Interviewer: The target is the divalent-cation tolerance protein CutA, from Pseudomonadota: MSSYSIIYTTLDEKDEAKKLAKHLVENKFAACVNMHKKVTSFYMWEGELKEEKEIVLLVKTRTDMVEKVMFEIKHHHPYDIPALYSFSIDKGDTQYLSWVDQQLI

The starting antibody Fv, numbered sequentially along each chain, is: VH: QVQLVQSGAEMKKPGASVKVSCKASGYTFTDYLIHWVRQAPGQGLEWMGWINPDYGYTNYAQKFQDWVTMTRDTSINTAYMELRLRSDDTAVYYCARGLSRDYPLTLGDWGQGTLVTVSS VL: DIQMTQSPSFLSASVGDRVTITCRASQGKRKLAAWYQQKPGKAPKLLIYATSNLQRGVPSRFGGSGSGTEFTLTISSLQPEDFATYYCQQKKGSTATFGPGTKVEIK

Here is the predicted structure of the unmutated complex.
Amino acid sequence: MSSYSIIYTTLDEKDEAKKLAKHLVENKFAACVNMHKKVTSFYMWEGELKEEKEIVLLVKTRTDMVEKVMFEIKHHHPYDIPALYSFSIDKGDTQYLSWVDQQLI
Amino acid sequence: QVQLVQSGAEMKKPGASVKVSCKASGYTFTDYLIHWVRQAPGQGLEWMGWINPDYGYTNYAQKFQDWVTMTRDTSINTAYMELRLRSDDTAVYYCARGLSRDYPLTLGDWGQGTLVTVSS
Amino acid sequence: DIQMTQSPSFLSASVGDRVTITCRASQGKRKLAAWYQQKPGKAPKLLIYATSNLQRGVPSRFGGSGSGTEFTLTISSLQPEDFATYYCQQKKGSTATFGPGTKVEIK
């Protein structure tokens, strides 16, 4: 397993997603954030089935940064209960991952 | 035990600044946000902003954006709120810690409050 | 900042009464609320977080619930120490807003 991770979170507003992504990159919590628009989410909330258009952010960072980055996302996130979790990168291109590390605190 | 101990009451004139301190103990200071909330006499609670003590990042309510500065000194576990005062800024100023890392904008532990009186 | 209201603004009640306080936000989805109690001359005290969870040390007569943009604080049997002002709170992104408060007084 590499020492790098992707953090996943969702939100519904384009401007809020851009704001969060910029914050993470500009402050060196993430090397890169991918913004994937036009995702449809289905879930139960307070006994009702919800169907919502959402945006996925994929946040590239070091594994040892994950706790700090998740906290940054949490208190900047527009949702009170955001989807927020990480995946370890099993293998990645060495040159790309070296670049990721250089962008971080 | 989480404790937040604030500096003492202040009396100021309009146009002066006040700097209120909030000394934290009983937890890892850099792991939680510190919020500042004020309450004018006979009025409700007004959220002013927070500081993330780990990196010194701040976020202010729009009303206070050009008037307040929040800082911290991690060597002494102390947060500060500095406000450029106007005549209507008489209030008790509270610091409060985020409840948890999962609910950072819910205010768990509160300081005792600092009365700032502005008189002309 | 979001616009928040509380109703009633003022409530006169007797010991033993069931009390319900309502907080409404102007809009939002996937929202939670927090509730605080404040007695004169004292700092606020957190009662309820995440809409329905009792903070440690809060008596079980306090309860919270909510749906959509409407949230309630209930006191099932009012005690003498419960006469206070109650505030709801929500976040909007990385900011927070308190409701205007509900004062509960002895009848």

Structures and binding effects here are model predictions, so experiments might show otherwise.

Does the binder bind the target better with VL p.Lys91Trp?

Designer: No, it is predicted to bind worse. In CDR-L3, Lys91 hydrogen-bonds to the backbone of target His77 and Tyr79 and rests against target Asp80. Tryptophan gives no reliable pose, perhaps because a rigid ring cannot replace that slender, charged reach.

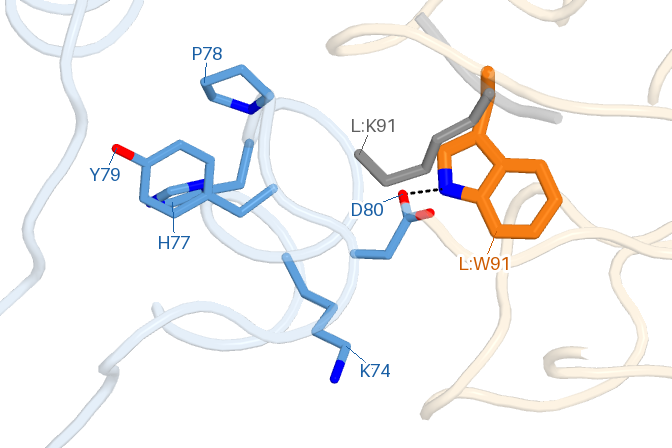
VL p.Lys91Trp near target His77, Tyr79 and Asp80, with the old side chain gray, the new orange and the target blue. Only one of the repeated predictions is pictured each time, with dashes for its possible hydrogen bonds; the description keeps to bonds found in a majority of the models.

Interviewer: What are VH p.Asp31Trp, p.Pro104Ala and p.Leu105Tyr likely to do to binding?

Designer: Likely nothing, so the start remains the working design. VH position 31 only grazes target Phe71 either way. In CDR-H3, Ala104 keeps proline's contact with Phe71 but loses target Lys74 and His75, while Tyr105 adds a hydrogen bond to the His75 backbone. Gains and losses may cancel.

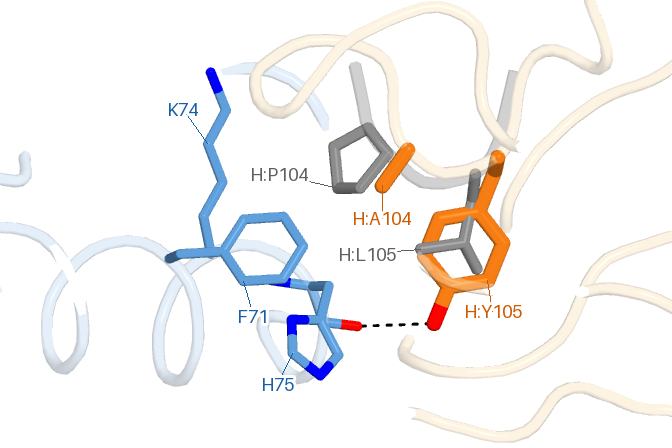
VH p.Pro104Ala and p.Leu105Tyr beside target Phe71, Lys74 and His75.

Interviewer: Would you expect VH p.Tyr57Glu with VL p.Leu32Ile to destabilise the complex?

Designer: No, the complex is likely stabilised, and both are carried forward. In CDR-H2, Glu57 trades tyrosine's contacts with target Asn27 and Phe29 for a hydrogen bond to target His76, despite the like charge of target Glu72 nearby. In CDR-L1, Ile32 keeps target Asp80 and Ile81 but loses Trp45. The new bond may help, though neither mutation is tested alone.

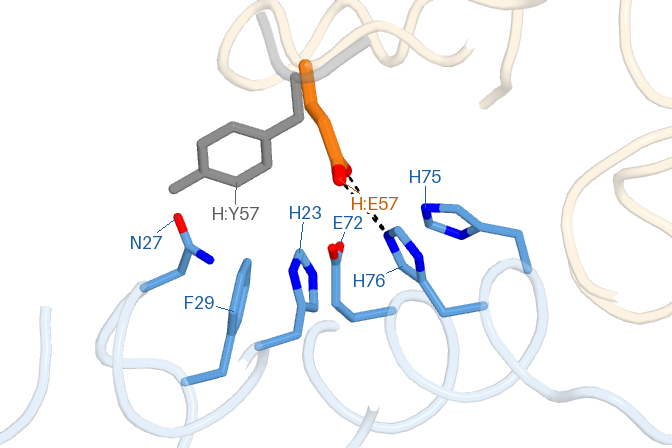
VH p.Tyr57Glu among target Asn27, Phe29, Glu72 and His76.

Interviewer: Does the binder bind better with VL p.Ile32Lys?

Designer: No, worse in the model. Lysine keeps isoleucine's contacts and reaches target Trp45, but neighbouring VL Lys31 loses its salt bridge to target Asp80. A charge may also sit poorly against nonpolar target Ile81.

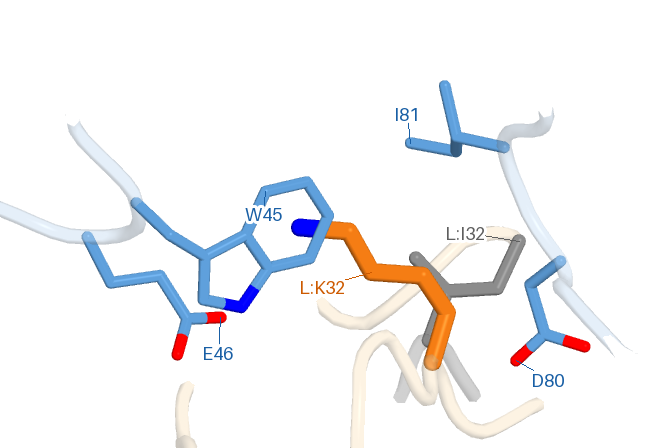
VL p.Ile32Lys with target Trp45, Asp80 and Ile81.

Interviewer: What are VL p.Lys31Asn and p.Ser94Ala likely to do to binding?

Designer: Likely diminish it. Neutral Asn31 gives up the salt bridge to target Asp80, and Ala94 only brushes target His76, where serine packed. VL Lys91 gains a bridge to Asp80, apparently without making up the difference. Either mutation could be responsible.

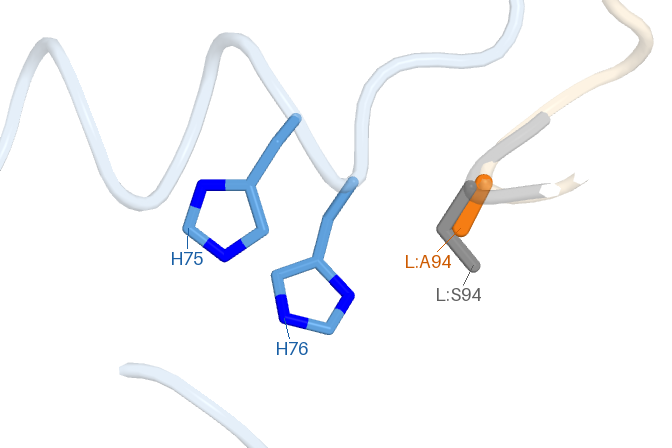
VL p.Ser94Ala beside target His75 and His76.

Interviewer: Would you expect VH p.Leu105Asp with VL p.Ile32Thr to destabilise the complex?

Designer: Yes, it is likely destabilised. Asp105 hydrogen-bonds to target His75 and Thr32 adds a bond to target Asp80, but both replace nonpolar packing on those residues. The VL Lys31 salt bridge also disappears. The new bonds may not repay the cost of taking polar groups out of water.

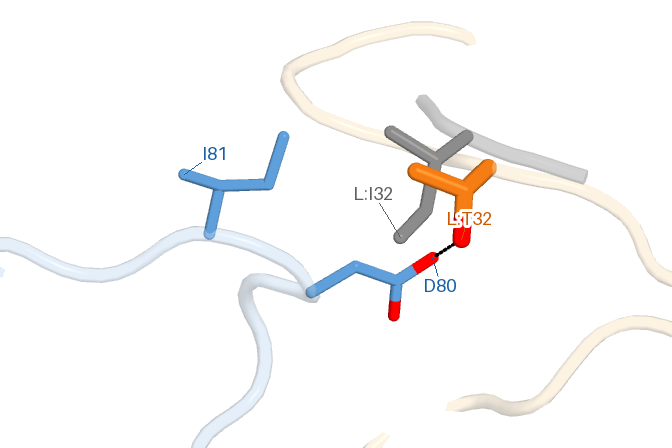
VL p.Ile32Thr next to target Asp80 and Ile81.

Interviewer: Does the binder bind better with VH p.Arg101Asp and VL p.Arg30Tyr?

Designer: No, it is predicted to be far worse, with no dependable pose. VH Arg101 lay against target Phe71 and bonded to the backbone of target Glu67. VL Arg30 touched target Tyr43, Trp45 and Tyr79 and paired with Glu54. Arginine suits such mixed aromatic and acidic surroundings, but the two losses cannot be separated.

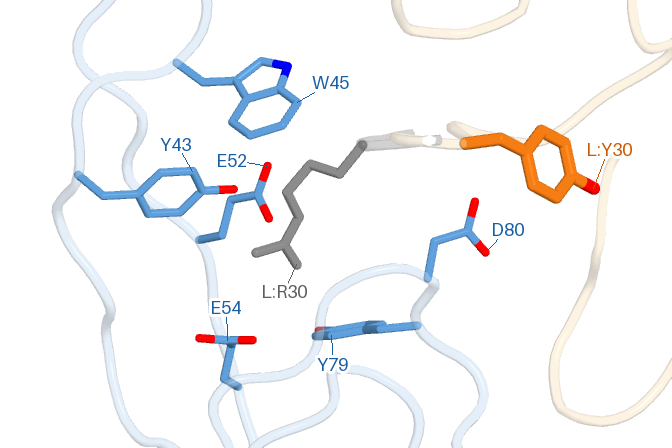
VL p.Arg30Tyr laid onto the earlier pose, near target Tyr43, Trp45, Glu54 and Tyr79.

Interviewer: What are VH p.Leu105Phe and VL p.Lys31Gln likely to do to binding?

Designer: Likely little, and neither is kept. Phe105 covers target His75 as leucine did. Gln31 exchanges the salt bridge to target Asp80 for a hydrogen bond to the backbone of target Pro78, while VL Arg30 and Ser94 gain hydrogen bonds. So losing that bridge can apparently be offset.

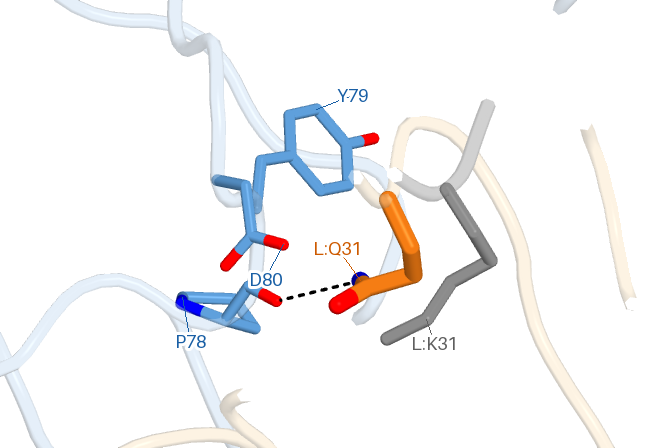
VL p.Lys31Gln by target Pro78, Tyr79 and Asp80.

Interviewer: Would you expect VH p.Leu33Val to destabilise the complex?

Designer: Yes, that is the prediction. Leucine in CDR-H1 spans target Phe71 and His75, while the shorter valine reaches only Phe71. VH Arg101 also loses its bond to target Glu67. Side-chain length seems to matter here.

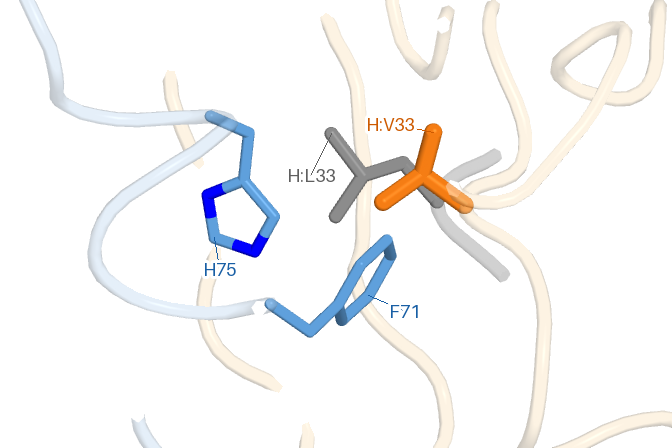
VH p.Leu33Val facing target Phe71 and His75.

Interviewer: Does the binder bind better with VH p.Asp31Glu?

Designer: No, predicted binding is about the same, so aspartate stays. Both acids hardly reach target Phe71, as with tryptophan earlier, which suggests this position lies at the interface's edge.

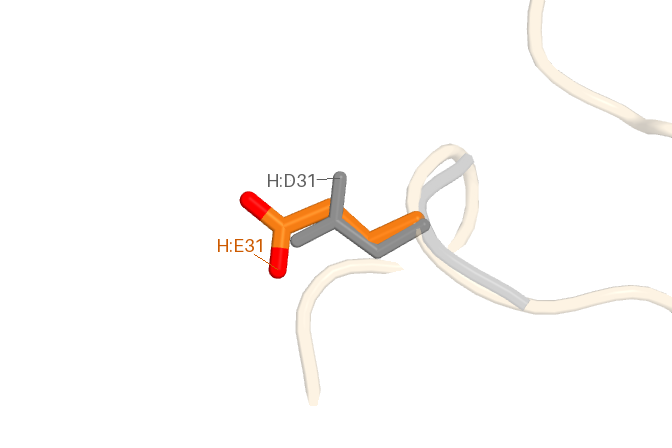
VH p.Asp31Glu, with no target residue close enough to be drawn.

Interviewer: What's VH p.Asn52Phe likely to do to binding?

Designer: Likely enhance it, and it joins the working design. Asparagine in CDR-H2 only skimmed target Phe71, Glu72 and His75. Phenylalanine packs against Phe71 and His75, and VH Glu57 gains a hydrogen bond to His75. The ring probably fills spare room beside two target rings.

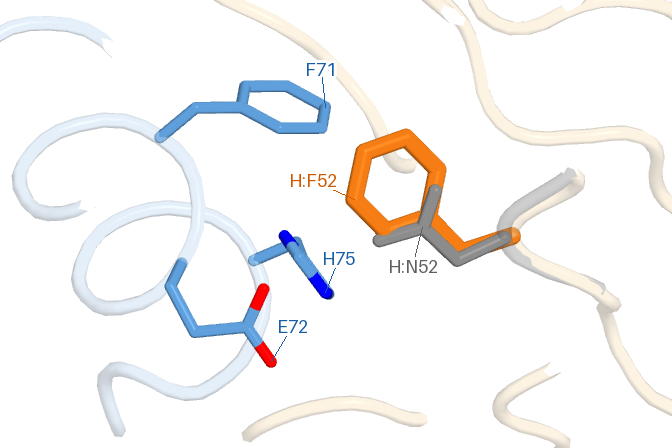
VH p.Asn52Phe with target Phe71, Glu72 and His75.

Interviewer: Would you expect VH p.Phe52Ser with p.Leu105Ile to destabilise the complex?

Designer: Yes, it is likely less stable. Little Ser52 makes no lasting contact, Ile105 scarcely meets target His75, and VH Glu57 loses its bond to that histidine. Both mutations uncover the same residue, which plausibly explains the decline.

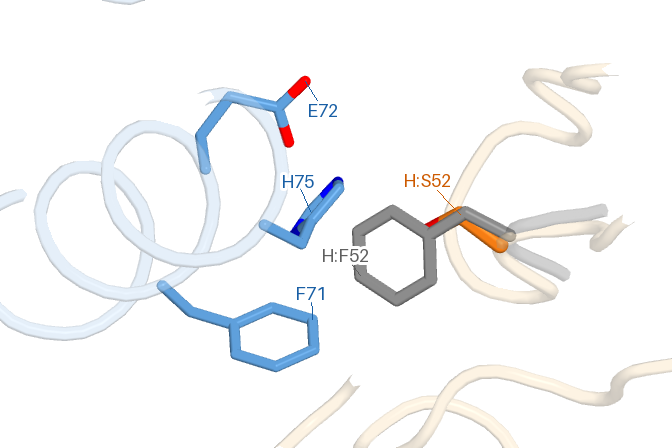
VH p.Phe52Ser near target Phe71, Glu72 and His75.

Interviewer: Does the binder bind better with VH p.Glu57His and p.Arg101Val?

Designer: No, far worse by prediction, and no convincing pose emerges. Glu57 bonded to target His75 and His76, and Arg101 leaned on target Phe71. Both steps replacing Arg101 fare very badly, hinting that its long, positive side chain matters, but each includes another mutation.

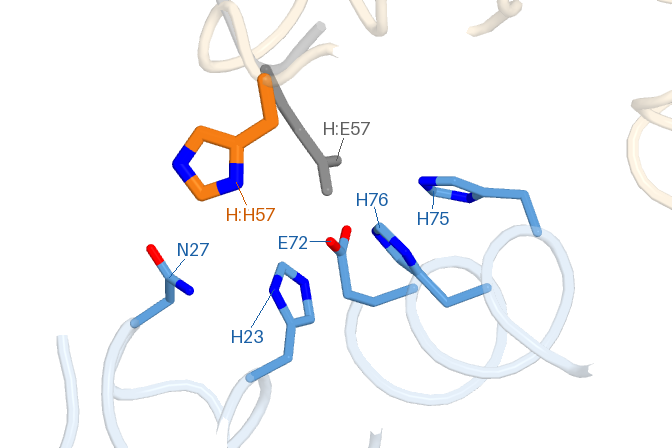
VH p.Glu57His among target Glu72, His75 and His76.

Interviewer: What's VL p.Ser94Phe likely to do to binding?

Designer: Likely weaken it. Serine now only brushes target His75 and His76. Phenylalanine packs against target Lys19, His76 and His77, but VH Leu105 loses its contact with His75. The added bulk may push the binder away from a more valuable contact.

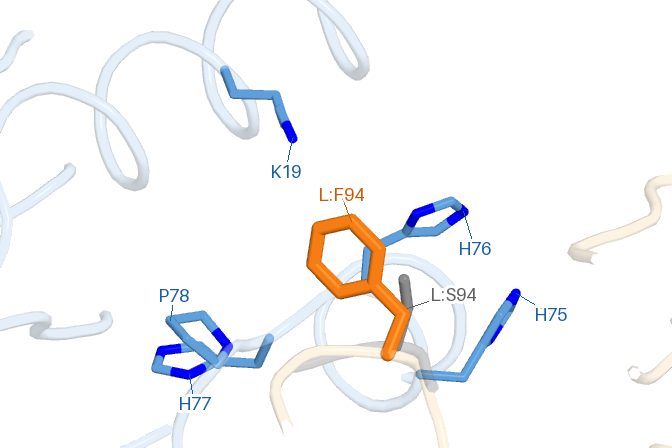
VL p.Ser94Phe beside target Lys19, His76 and His77.

Interviewer: Would you expect VH p.Tyr55Ile and p.Leu105Phe, with VL p.Gly93Arg, to destabilise the complex?

Designer: No, it is likely stabilised, and all three are kept. Ile55 retains target Phe29 but lets go of target Glu72, and Phe105 still covers target His75. In CDR-L3, where glycine hardly touched anything, Arg93 forms salt bridges with target Asp12, Glu13 and Glu16 and rests on Pro78. Matching that acidic cluster is the likeliest cause, though it is not isolated.

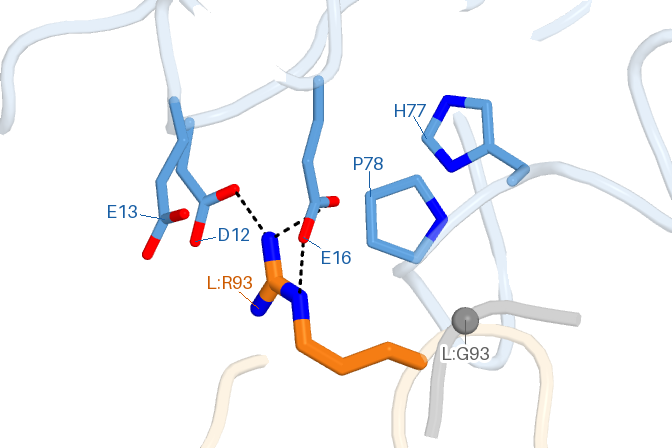
VL p.Gly93Arg with target Asp12, Glu13, Glu16 and Pro78.

Interviewer: Does the binder bind better with VH p.Phe52Tyr and VL p.Lys31Leu?

Designer: No, it is modelled as worse. Tyr52 preserves the packing on target Phe71 and His75, whereas Leu31 drops the salt bridge to target Asp80 and, unlike glutamine, offers no hydrogen bond instead. That points toward leucine, without clearing tyrosine's hydroxyl.

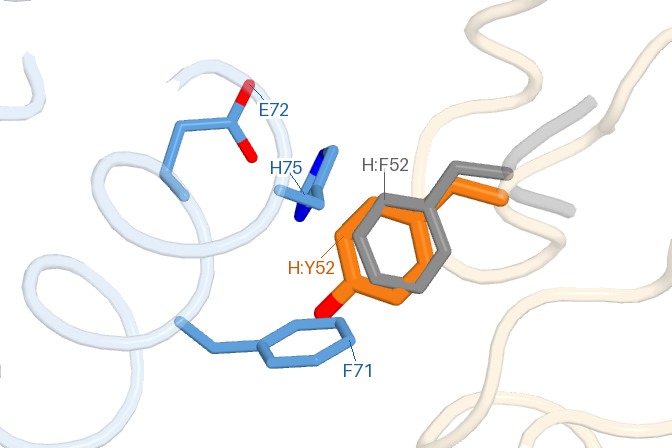
VH p.Phe52Tyr against target Phe71, Glu72 and His75.

Interviewer: What are VH p.Asp102Trp and VL p.Arg93Tyr likely to do to binding?

Designer: Likely diminish it greatly. Trp102 keeps the backbone hydrogen bond to target Lys74 and adds packing there. Tyr93 touches target Glu16 and Pro78 but forfeits the salt bridges to the acidic cluster. Losing that charge probably dominates, although tryptophan may contribute.

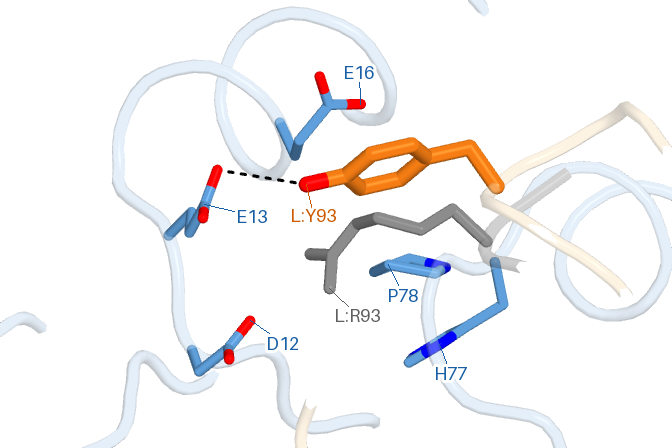
VL p.Arg93Tyr by target Asp12, Glu13, Glu16 and Pro78.

Interviewer: Which design comes out best overall?

Designer: The one carrying VH p.Asn52Phe, p.Tyr55Ile, p.Tyr57Glu and p.Leu105Phe, with VL p.Leu32Ile and p.Gly93Arg. It is predicted to bind far better than the start, with moderate confidence in its interface.

Its sequence is: VH: QVQLVQSGAEMKKPGASVKVSCKASGYTFTDYLIHWVRQAPGQGLEWMGWIFPDIGETNYAQKFQDWVTMTRDTSINTAYMELRLRSDDTAVYYCARGLSRDYPFTLGDWGQGTLVTVSS VL: DIQMTQSPSFLSASVGDRVTITCRASQGKRKIAAWYQQKPGKAPKLLIYATSNLQRGVPSRFGGSGSGTEFTLTISSLQPEDFATYYCQQKKRSTATFGPGTKVEIK

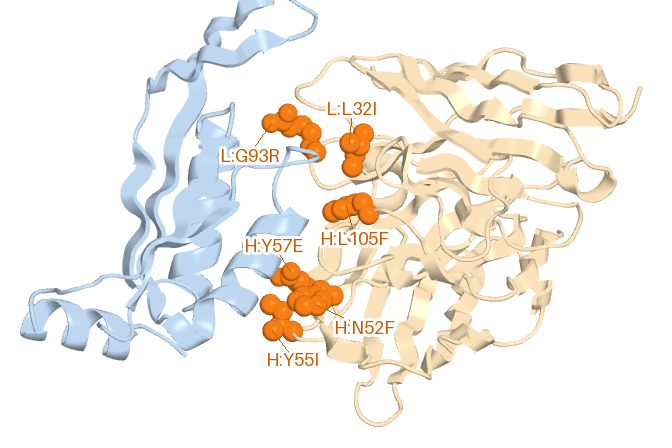
The whole final complex, with the target pale blue, the binder pale orange and side chains that differ from the start as orange spheres.

Interviewer: What does this target want from a binder?

Designer: Around target Phe71, His75 and His76, the predictions favor nonpolar and aromatic cover from VH Leu33, Trp50 and Phe52, with leucine or phenylalanine at VH 105. VH Glu57 supplies hydrogen bonds to the histidines, and VH Arg101 seems worth preserving against Phe71.

On the acidic side, they favor positive charge: VL Arg93 for target Asp12, Glu13 and Glu16, VL Lys29 for Glu52, and VL Lys31 for Asp80. VL Lys91 should stay to bond with the target backbone, and VL 32 suits nonpolar isoleucine against target Ile81.

They argue against shrinking the side chains over His75, putting bulky rings at VL 91 or 94, making VL 32 polar, or removing positive charges without compensation. Extra contacts seem to help only when they leave the important existing ones in place.